Student: The target is a nuclear transport factor 2 family protein from Rotaria sp. Silwood1.

Target sequence: MTEQEEKNIRLVKEYMQISYDSERSSSKNVAYLVASDNKFIAPTTFLNTHNCQAYADEHGITEIDYLIAKDDQVALCYSTEGRIPAIGRKAKWTAAALYKFNSEGKITLFIKEWDKLLMWKQLGFPLEEATKIPST

Starting binder: MKKKNLSEEELKEAMRRLEKLERKIDSSPDEEYPYRGRITAEEGDDALEDVRQLRRNFDKLSEEMRLALSRITFKLRIAAPPYFGFQ

Tutor: Every structure and binding outcome here is computed rather than measured.

Student: Arg55, in the binder's second helix, hydrogen-bonds to the backbone of target Asp57. Is the variant with arginine 55 to glutamine a stronger binder or a weaker one?

Tutor: Far weaker, by prediction, with no reliable placement on the target. Glutamine probably lacks the reach and positive charge that suit this acidic patch.

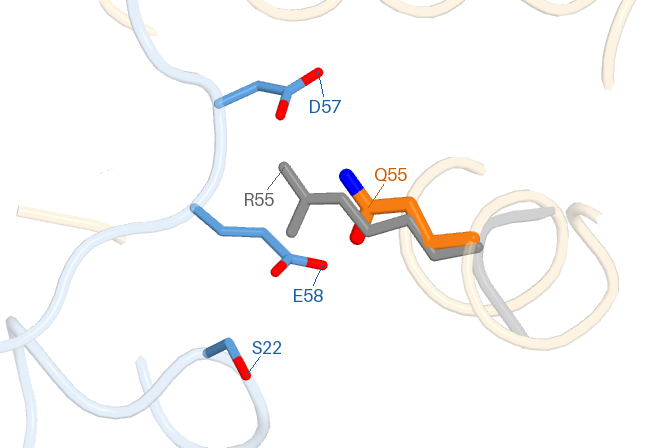
Arginine 55 to glutamine, overlaid on the earlier pose near target Ser22, Asp57 and Glu58, with the old side chain gray, the new orange and target residues blue. These views use one predicted model apiece and draw its polar contacts as dashes; only those that persist from model to model count as bonds in the text.

Student: Second-helix Leu48 touches target Ser26, and third-helix Ser70 hydrogen-bonds to target Asp57. Would leucine 48 to isoleucine plus serine 70 to alanine outcompete the current lead?

Tutor: No, it is predicted to lose, and its placement is uncertain. Alanine cannot make that hydrogen bond, though either edit could be responsible.

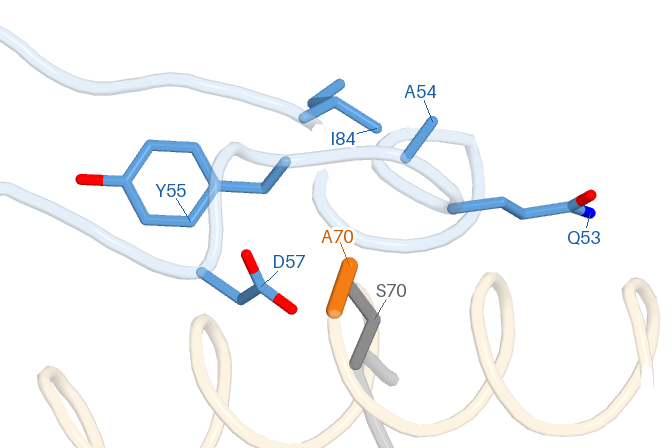
Serine 70 to alanine, near target Tyr55, Asp57 and Ile84.

Student: Second-helix Phe58 rests against target Pro85 and Ala86, and the backbone of binder Gly85, in the tail loop, bonds to target Ser25. With phenylalanine 58 to tyrosine and glycine 85 to serine, does binding go down?

Tutor: Yes, predicted binding drops. Tyr58 adds hydrogen bonds to the target backbone and binder Ser85 keeps glycine's bond, so the contacts don't explain it.

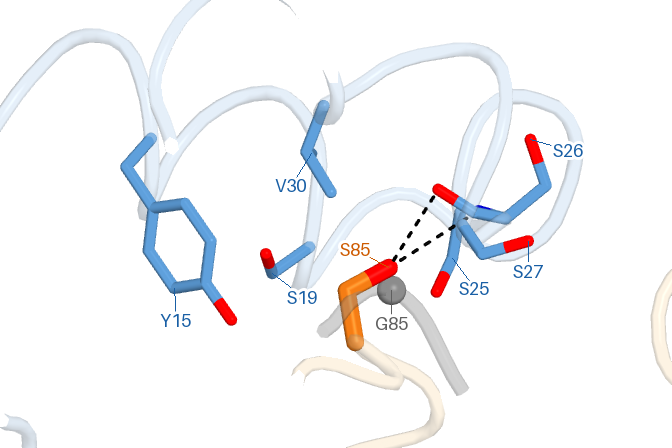
Glycine 85 to serine, near target Ser19, Ser25 and Ser26.

Student: Second-helix Arg52 hydrogen-bonds into the target loop at Ser22, Glu23 and Ser25. Does arginine 52 to isoleucine leave less affinity?

Tutor: Yes, far less is predicted, and no dependable complex emerges. A short hydrocarbon side chain presumably cannot replace arginine's hydrogen-bond donors.

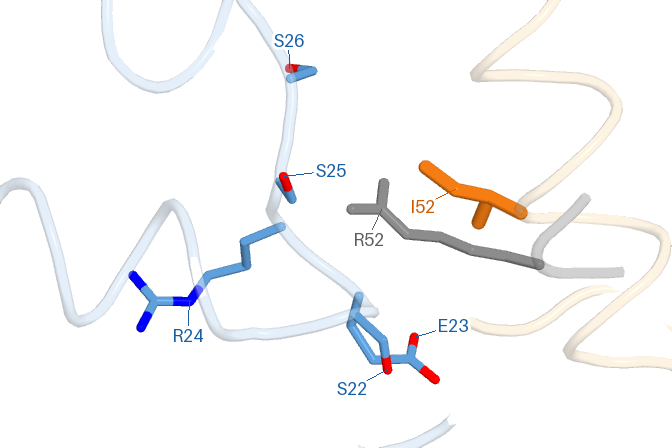
Arginine 52 to isoleucine, near target Ser22, Glu23 and Ser25.

Student: Second-helix Asp45 bonds to the backbone of target Ser27 and Lys28, while third-helix Arg71 grazes target Cys52 and Gln53. How do aspartate 45 to glutamine and arginine 71 to histidine affect the favourability of binding?

Tutor: It falls steeply in the prediction, leaving the placement unresolved. Aspartate suits backbone NH groups, so losing it may matter, but the edits are confounded.

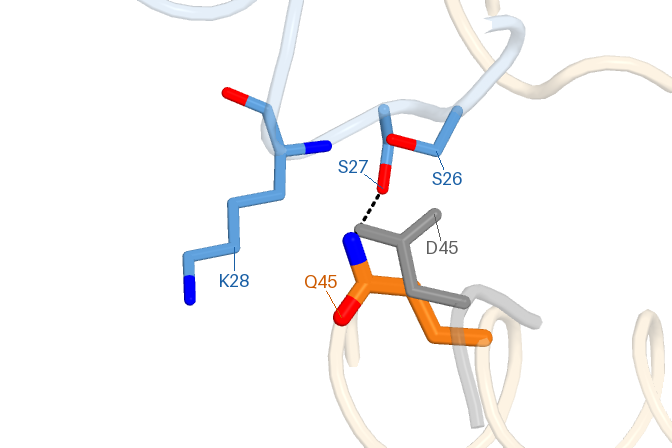
Aspartate 45 to glutamine, near target Ser26, Ser27 and Lys28.

Student: And aspartate 45 to tyrosine alone, at that same backbone contact: stronger or weaker?

Tutor: Much weaker, as modelled, again without a trustworthy placement. This isolates the position and suggests that the target loop favors a compact carboxylate.

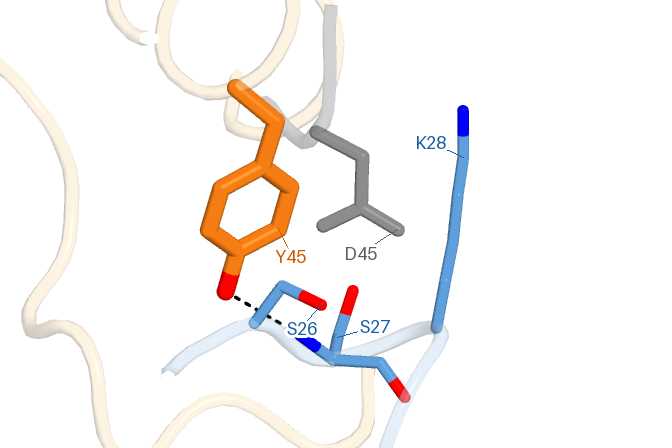
Aspartate 45 to tyrosine, near target Ser26, Ser27 and Lys28.

Student: Third-helix Phe74 lies against target Cys52 and Tyr55, and the tail's Pro82 against target Asn38 and Phe40. Would phenylalanine 74 to tyrosine with proline 82 to methionine outcompete the current lead?

Tutor: Yes, it is predicted to win, and both edits carry forward. Each keeps its partners, while binder Tyr33, Asp45 and Tyr83 gain contacts. Flexible methionine may let the tail settle, though neither edit is isolated.

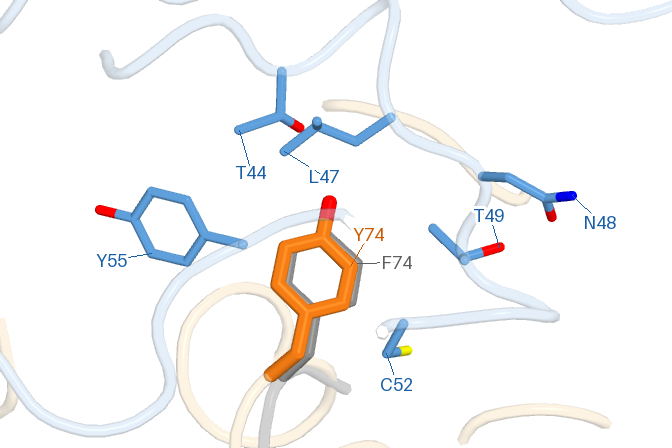
Phenylalanine 74 to tyrosine, near target Cys52 and Tyr55.

Student: Binder loop residue Arg36 touches target Phe40, and Phe58 meets target Pro85 and Ala86. If I introduce arginine 36 to glutamine and phenylalanine 58 to tyrosine, does binding go down?

Tutor: Yes, computed binding drops. Both gain hydrogen bonds to the target backbone, but binder Tyr74 and Arg77 lose contacts, which may outweigh that.

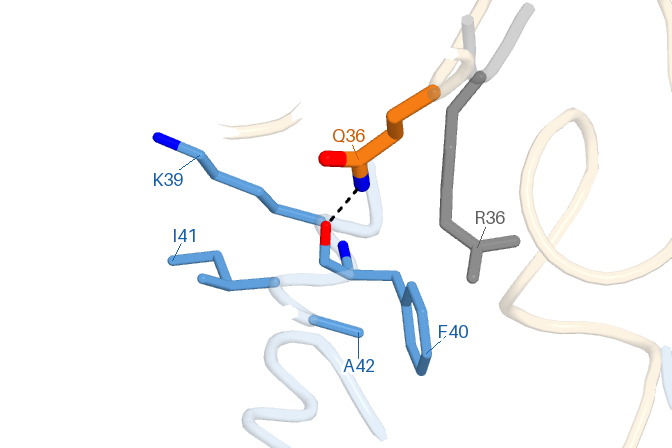
Arginine 36 to glutamine, near target Lys39 and Phe40.

Student: Binder loop residue Ser28 has no lasting target contact. Does serine 28 to lysine, paired with arginine 36 to glutamine beside target Phe40, retain less affinity?

Tutor: Yes, less is predicted. Gln36 bonds to the Phe40 backbone and touches target Lys39, while binder Lys28 finds no steady partner. The cause is unclear.

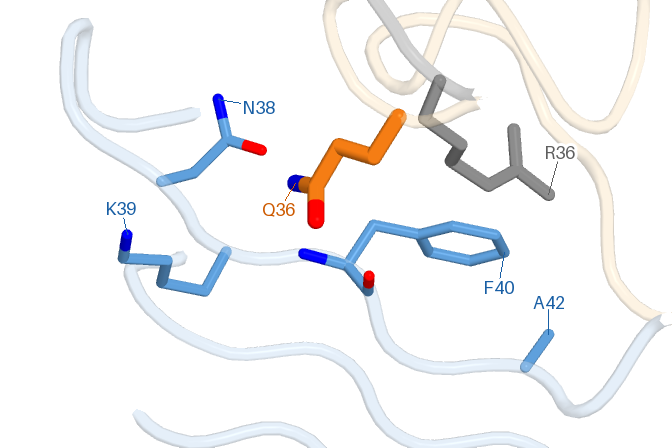
Arginine 36 to glutamine, near target Asn38, Lys39 and Phe40.

Student: Third-helix Leu67 only brushes target Gln53, Ala86 and Ile87. How does leucine 67 to phenylalanine affect favourability?

Tutor: It goes down in the model. The ring settles against Gln53 and Ile87, but binder Tyr74 loses target Cys52, so the bulk may nudge the helix.

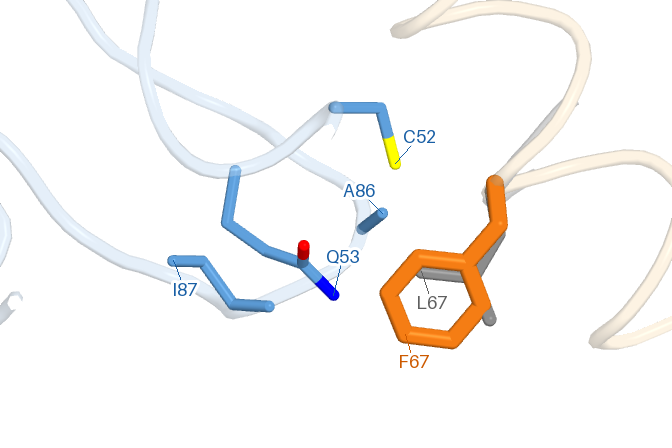
Leucine 67 to phenylalanine, near target Gln53 and Ile87.

Student: Binder Gly85 now skims target Ser19 and Ser25, and Phe58 sits by target Pro85. Is glycine 85 to arginine with phenylalanine 58 to tyrosine stronger or weaker?

Tutor: Far weaker, by prediction. Tyr58 bonds to the backbone of target Ala86, Arg85 lies against target Phe40, and binder Tyr33 and Arg77 lose contacts. The tail may need glycine's smallness and flexibility.

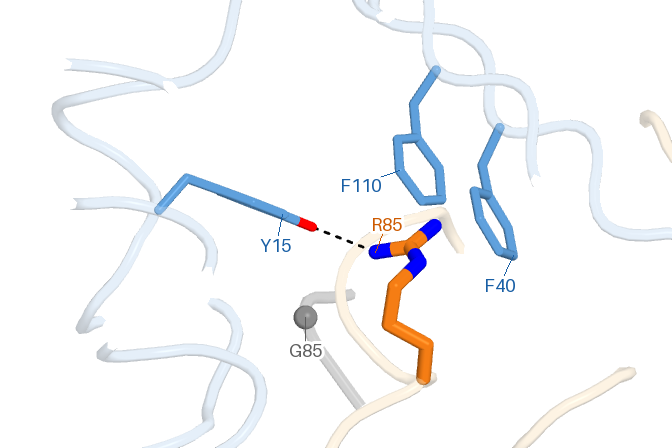
Glycine 85 to arginine, with the old binder overlaid on the new pose, near target Tyr15, Phe40 and Phe110.

Student: Binder loop residue Glu32 has no steady partner, and Arg71 now leans on target Cys52. Would glutamate 32 to aspartate with arginine 71 to glutamate outcompete the current lead?

Tutor: No, it is expected to lose heavily, with no credible placement. Reversing the charge at the contacting position is the likelier cause, though unproven.

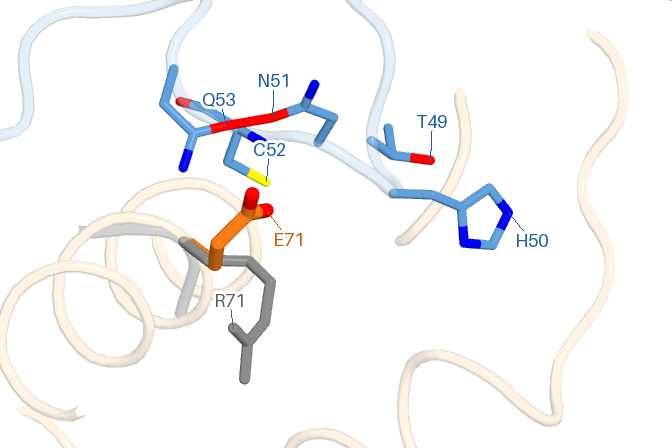
Arginine 71 to glutamate, overlaid on the earlier pose near target Cys52 and Gln53.

Student: Binder loop residue Tyr33 touches target Ile41, and Leu67 grazes target Gln53, Ala86 and Ile87. With tyrosine 33 to lysine and leucine 67 to isoleucine, does binding go down?

Tutor: Yes, predicted binding drops. Neither new residue holds a contact, and the binder shifts. Its Arg55 gains a salt bridge to target Asp57, but Arg55 and Ser70 lose their hydrogen bonds there, apparently a poor trade.

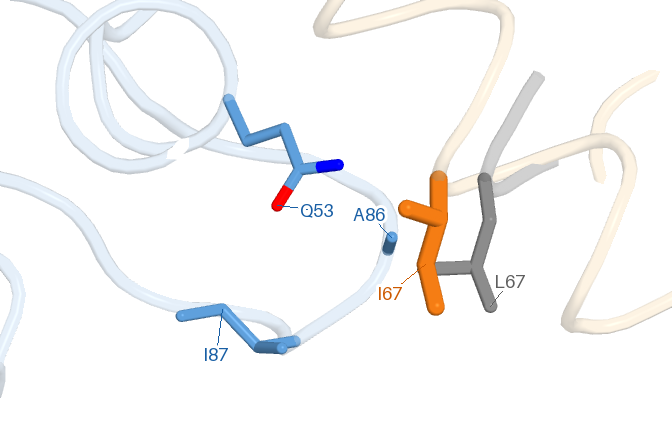
Leucine 67 to isoleucine, near target Gln53, Ala86 and Ile87.

Student: Binder loop residue Glu31 lacks a steady partner. Third-helix Arg77 lies along target Tyr55, Asp57 and His59, bonding to the backbone of Ala56 and Asp57. Does glutamate 31 to aspartate with arginine 77 to glutamine retain less affinity?

Tutor: Yes, less is predicted. Asp31 remains unengaged and Gln77 keeps only Tyr55, so arginine's lost reach and hydrogen bonds probably account for it.

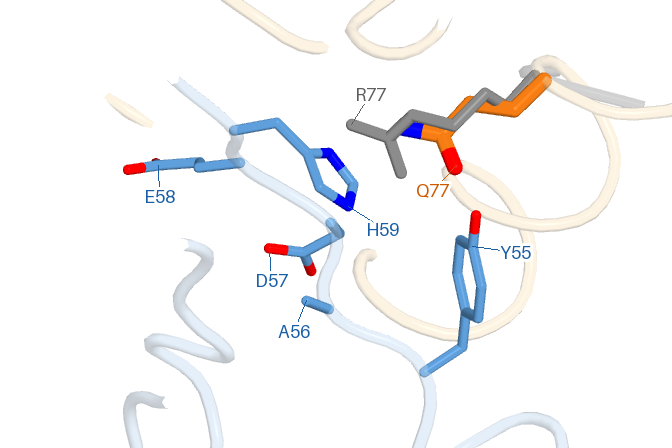
Arginine 77 to glutamine, near target Tyr55, Ala56, Asp57 and His59.

Student: Third-helix Ile78 brushes target Thr44. The binder's last residue, Gln87, touches target Ser19 and Tyr20, and its backbone bonds to target His59. How do isoleucine 78 to valine and glutamine 87 to alanine affect favourability?

Tutor: It goes up in the prediction, and this variant becomes the current lead. Val78 meets target Leu47, Ala87 meets target Trp114, and the tail backbone gains bonds to Ser19 and Tyr20. A smaller end residue may seat the tail better, though Val78 could contribute.

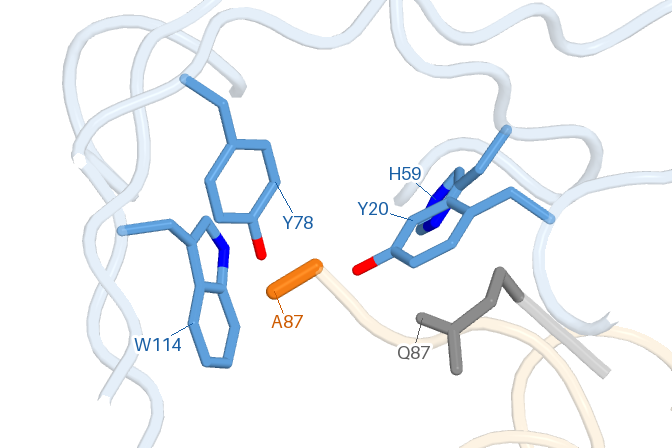
Glutamine 87 to alanine, with the old binder overlaid on the new pose, near target Tyr20, His59 and Trp114.

Student: In the tail, Tyr83 covers target Ser27, Val30 and Val34, and Phe86 nestles against target Phe40, Ala42 and Trp114. Is tyrosine 83 to leucine with phenylalanine 86 to valine stronger or weaker?

Tutor: Much weaker, as computed. Leu83 leaves both valines for target Ser25, Ser26 and Ser27, while Val86 loses Ala42 and a backbone bond to target Lys112. Smaller side chains probably underfill these hydrophobic surfaces.

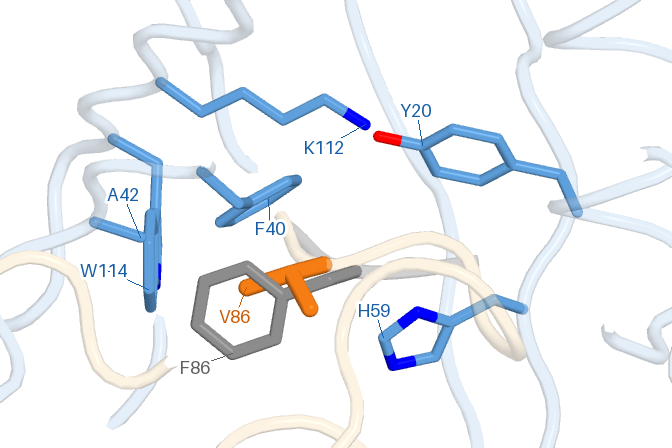
Phenylalanine 86 to valine, near target Phe40, Ala42 and Trp114.

Student: Besides bonding to target Asp57, binder Arg55 now forms a salt bridge with target Glu58. Would arginine 55 to leucine, plus tyrosine 83 to aspartate beside those target valines, outcompete the current lead?

Tutor: No, it is predicted to lose badly, with no secure placement. Either mismatch could suffice: hydrocarbon facing acids, or charge facing valines.

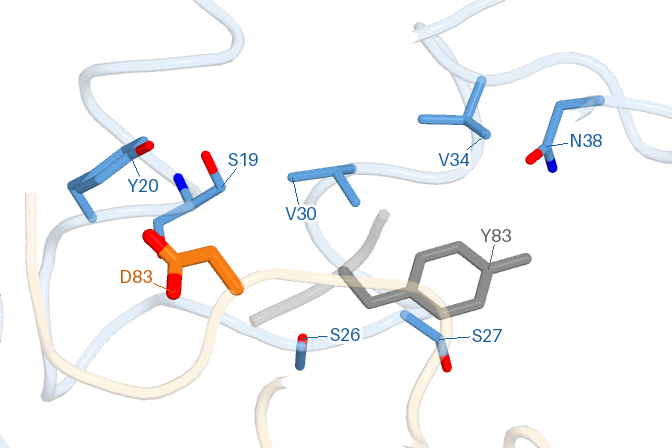
Tyrosine 83 to aspartate, overlaid on the earlier pose near target Ser27, Val30 and Val34.

Student: Binder Phe58 touches target Pro85, and Arg71 now has no steady contact. If I introduce phenylalanine 58 to tyrosine and arginine 71 to lysine, does binding go down?

Tutor: No, predicted binding holds about steady, so the current lead stays. Tyr58 bonds to the backbone of target Ala86 and Lys71 touches target Cys52, but these conservative edits seem to add little.

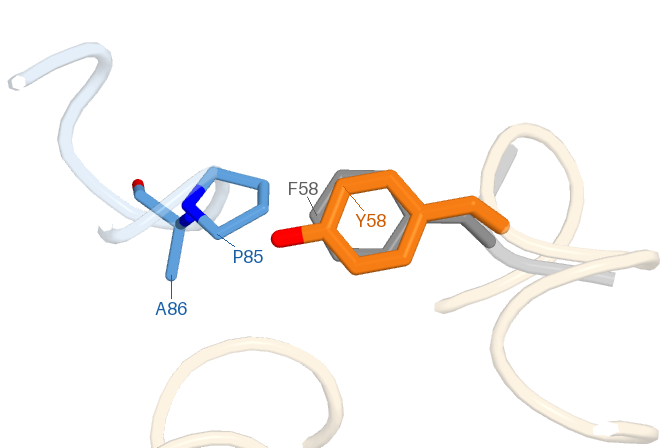
Phenylalanine 58 to tyrosine, near target Pro85 and Ala86.

Student: In the current lead, binder Arg36 has no lasting contact either. Does arginine 36 to glutamine alone retain less affinity?

Tutor: No, it is predicted to hold more, and the edit is kept. Gln36 bonds to the backbone of target Asn38 and Phe40 and touches Lys39, while binder Tyr35 gains target Ala42. A neutral amide may suit this lysine-bearing edge better. Its earlier losses could reflect the accompanying edits or the different lead.

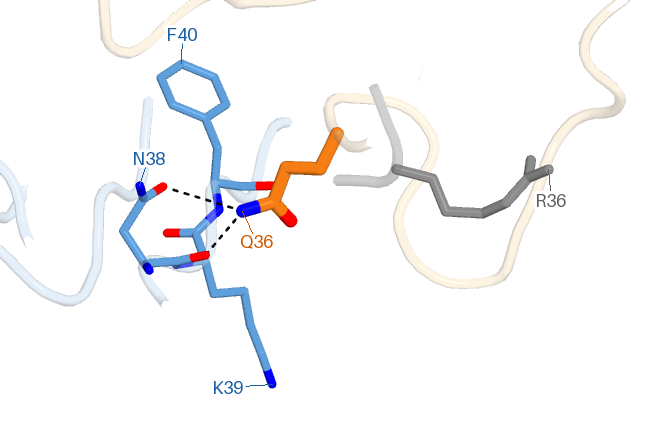
Arginine 36 to glutamine, near target Asn38, Lys39 and Phe40.

Student: Which design is best overall?

Tutor: That last variant, predicted to bind far better than the start, with a confidently modelled interface. It carries Gln36, Tyr74, Val78, Met82 and Ala87.

Final binder: MKKKNLSEEELKEAMRRLEKLERKIDSSPDEEYPYQGRITAEEGDDALEDVRQLRRNFDKLSEEMRLALSRITYKLRVAAPMYFGFA

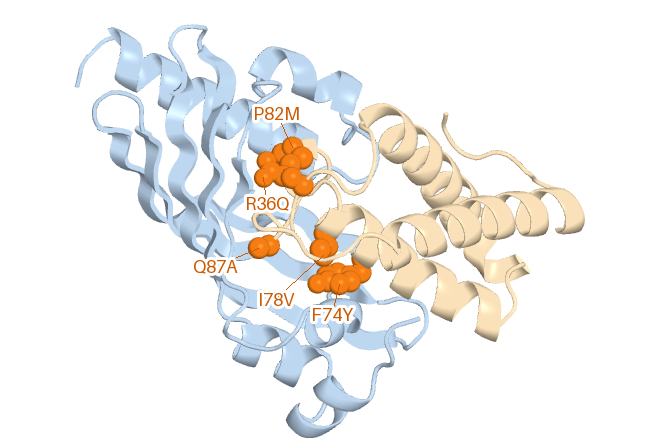
The final complex, with the target pale blue, the binder pale orange and side chains that differ from the start as orange spheres.

Student: What does this target want from a binder?

Tutor: The predictions favor polar anchors on the binder's helices: Asp45 and Arg52 for the target loop from Ser22 to Lys28, and Arg55, probably with Ser70 and Arg77, around target Asp57. In the binder's loop, they favor Gln36 against the target backbone at Asn38 and Phe40.

In the tail, they favor aromatic Tyr83 for target Val30 and Val34, Phe86 for target Phe40 and Trp114, and small residues at 85 and 87, with Met82 also meeting Phe40. That evidence comes from paired edits, so it is less certain.

They disfavor replacing the charged anchors with neutral residues, shrinking the tail's aromatics, adding bulk at binder position 67 or 85, and probably an acid at 71. An added hydrogen bond alone does not ensure better predicted binding, especially when contacts elsewhere are lost.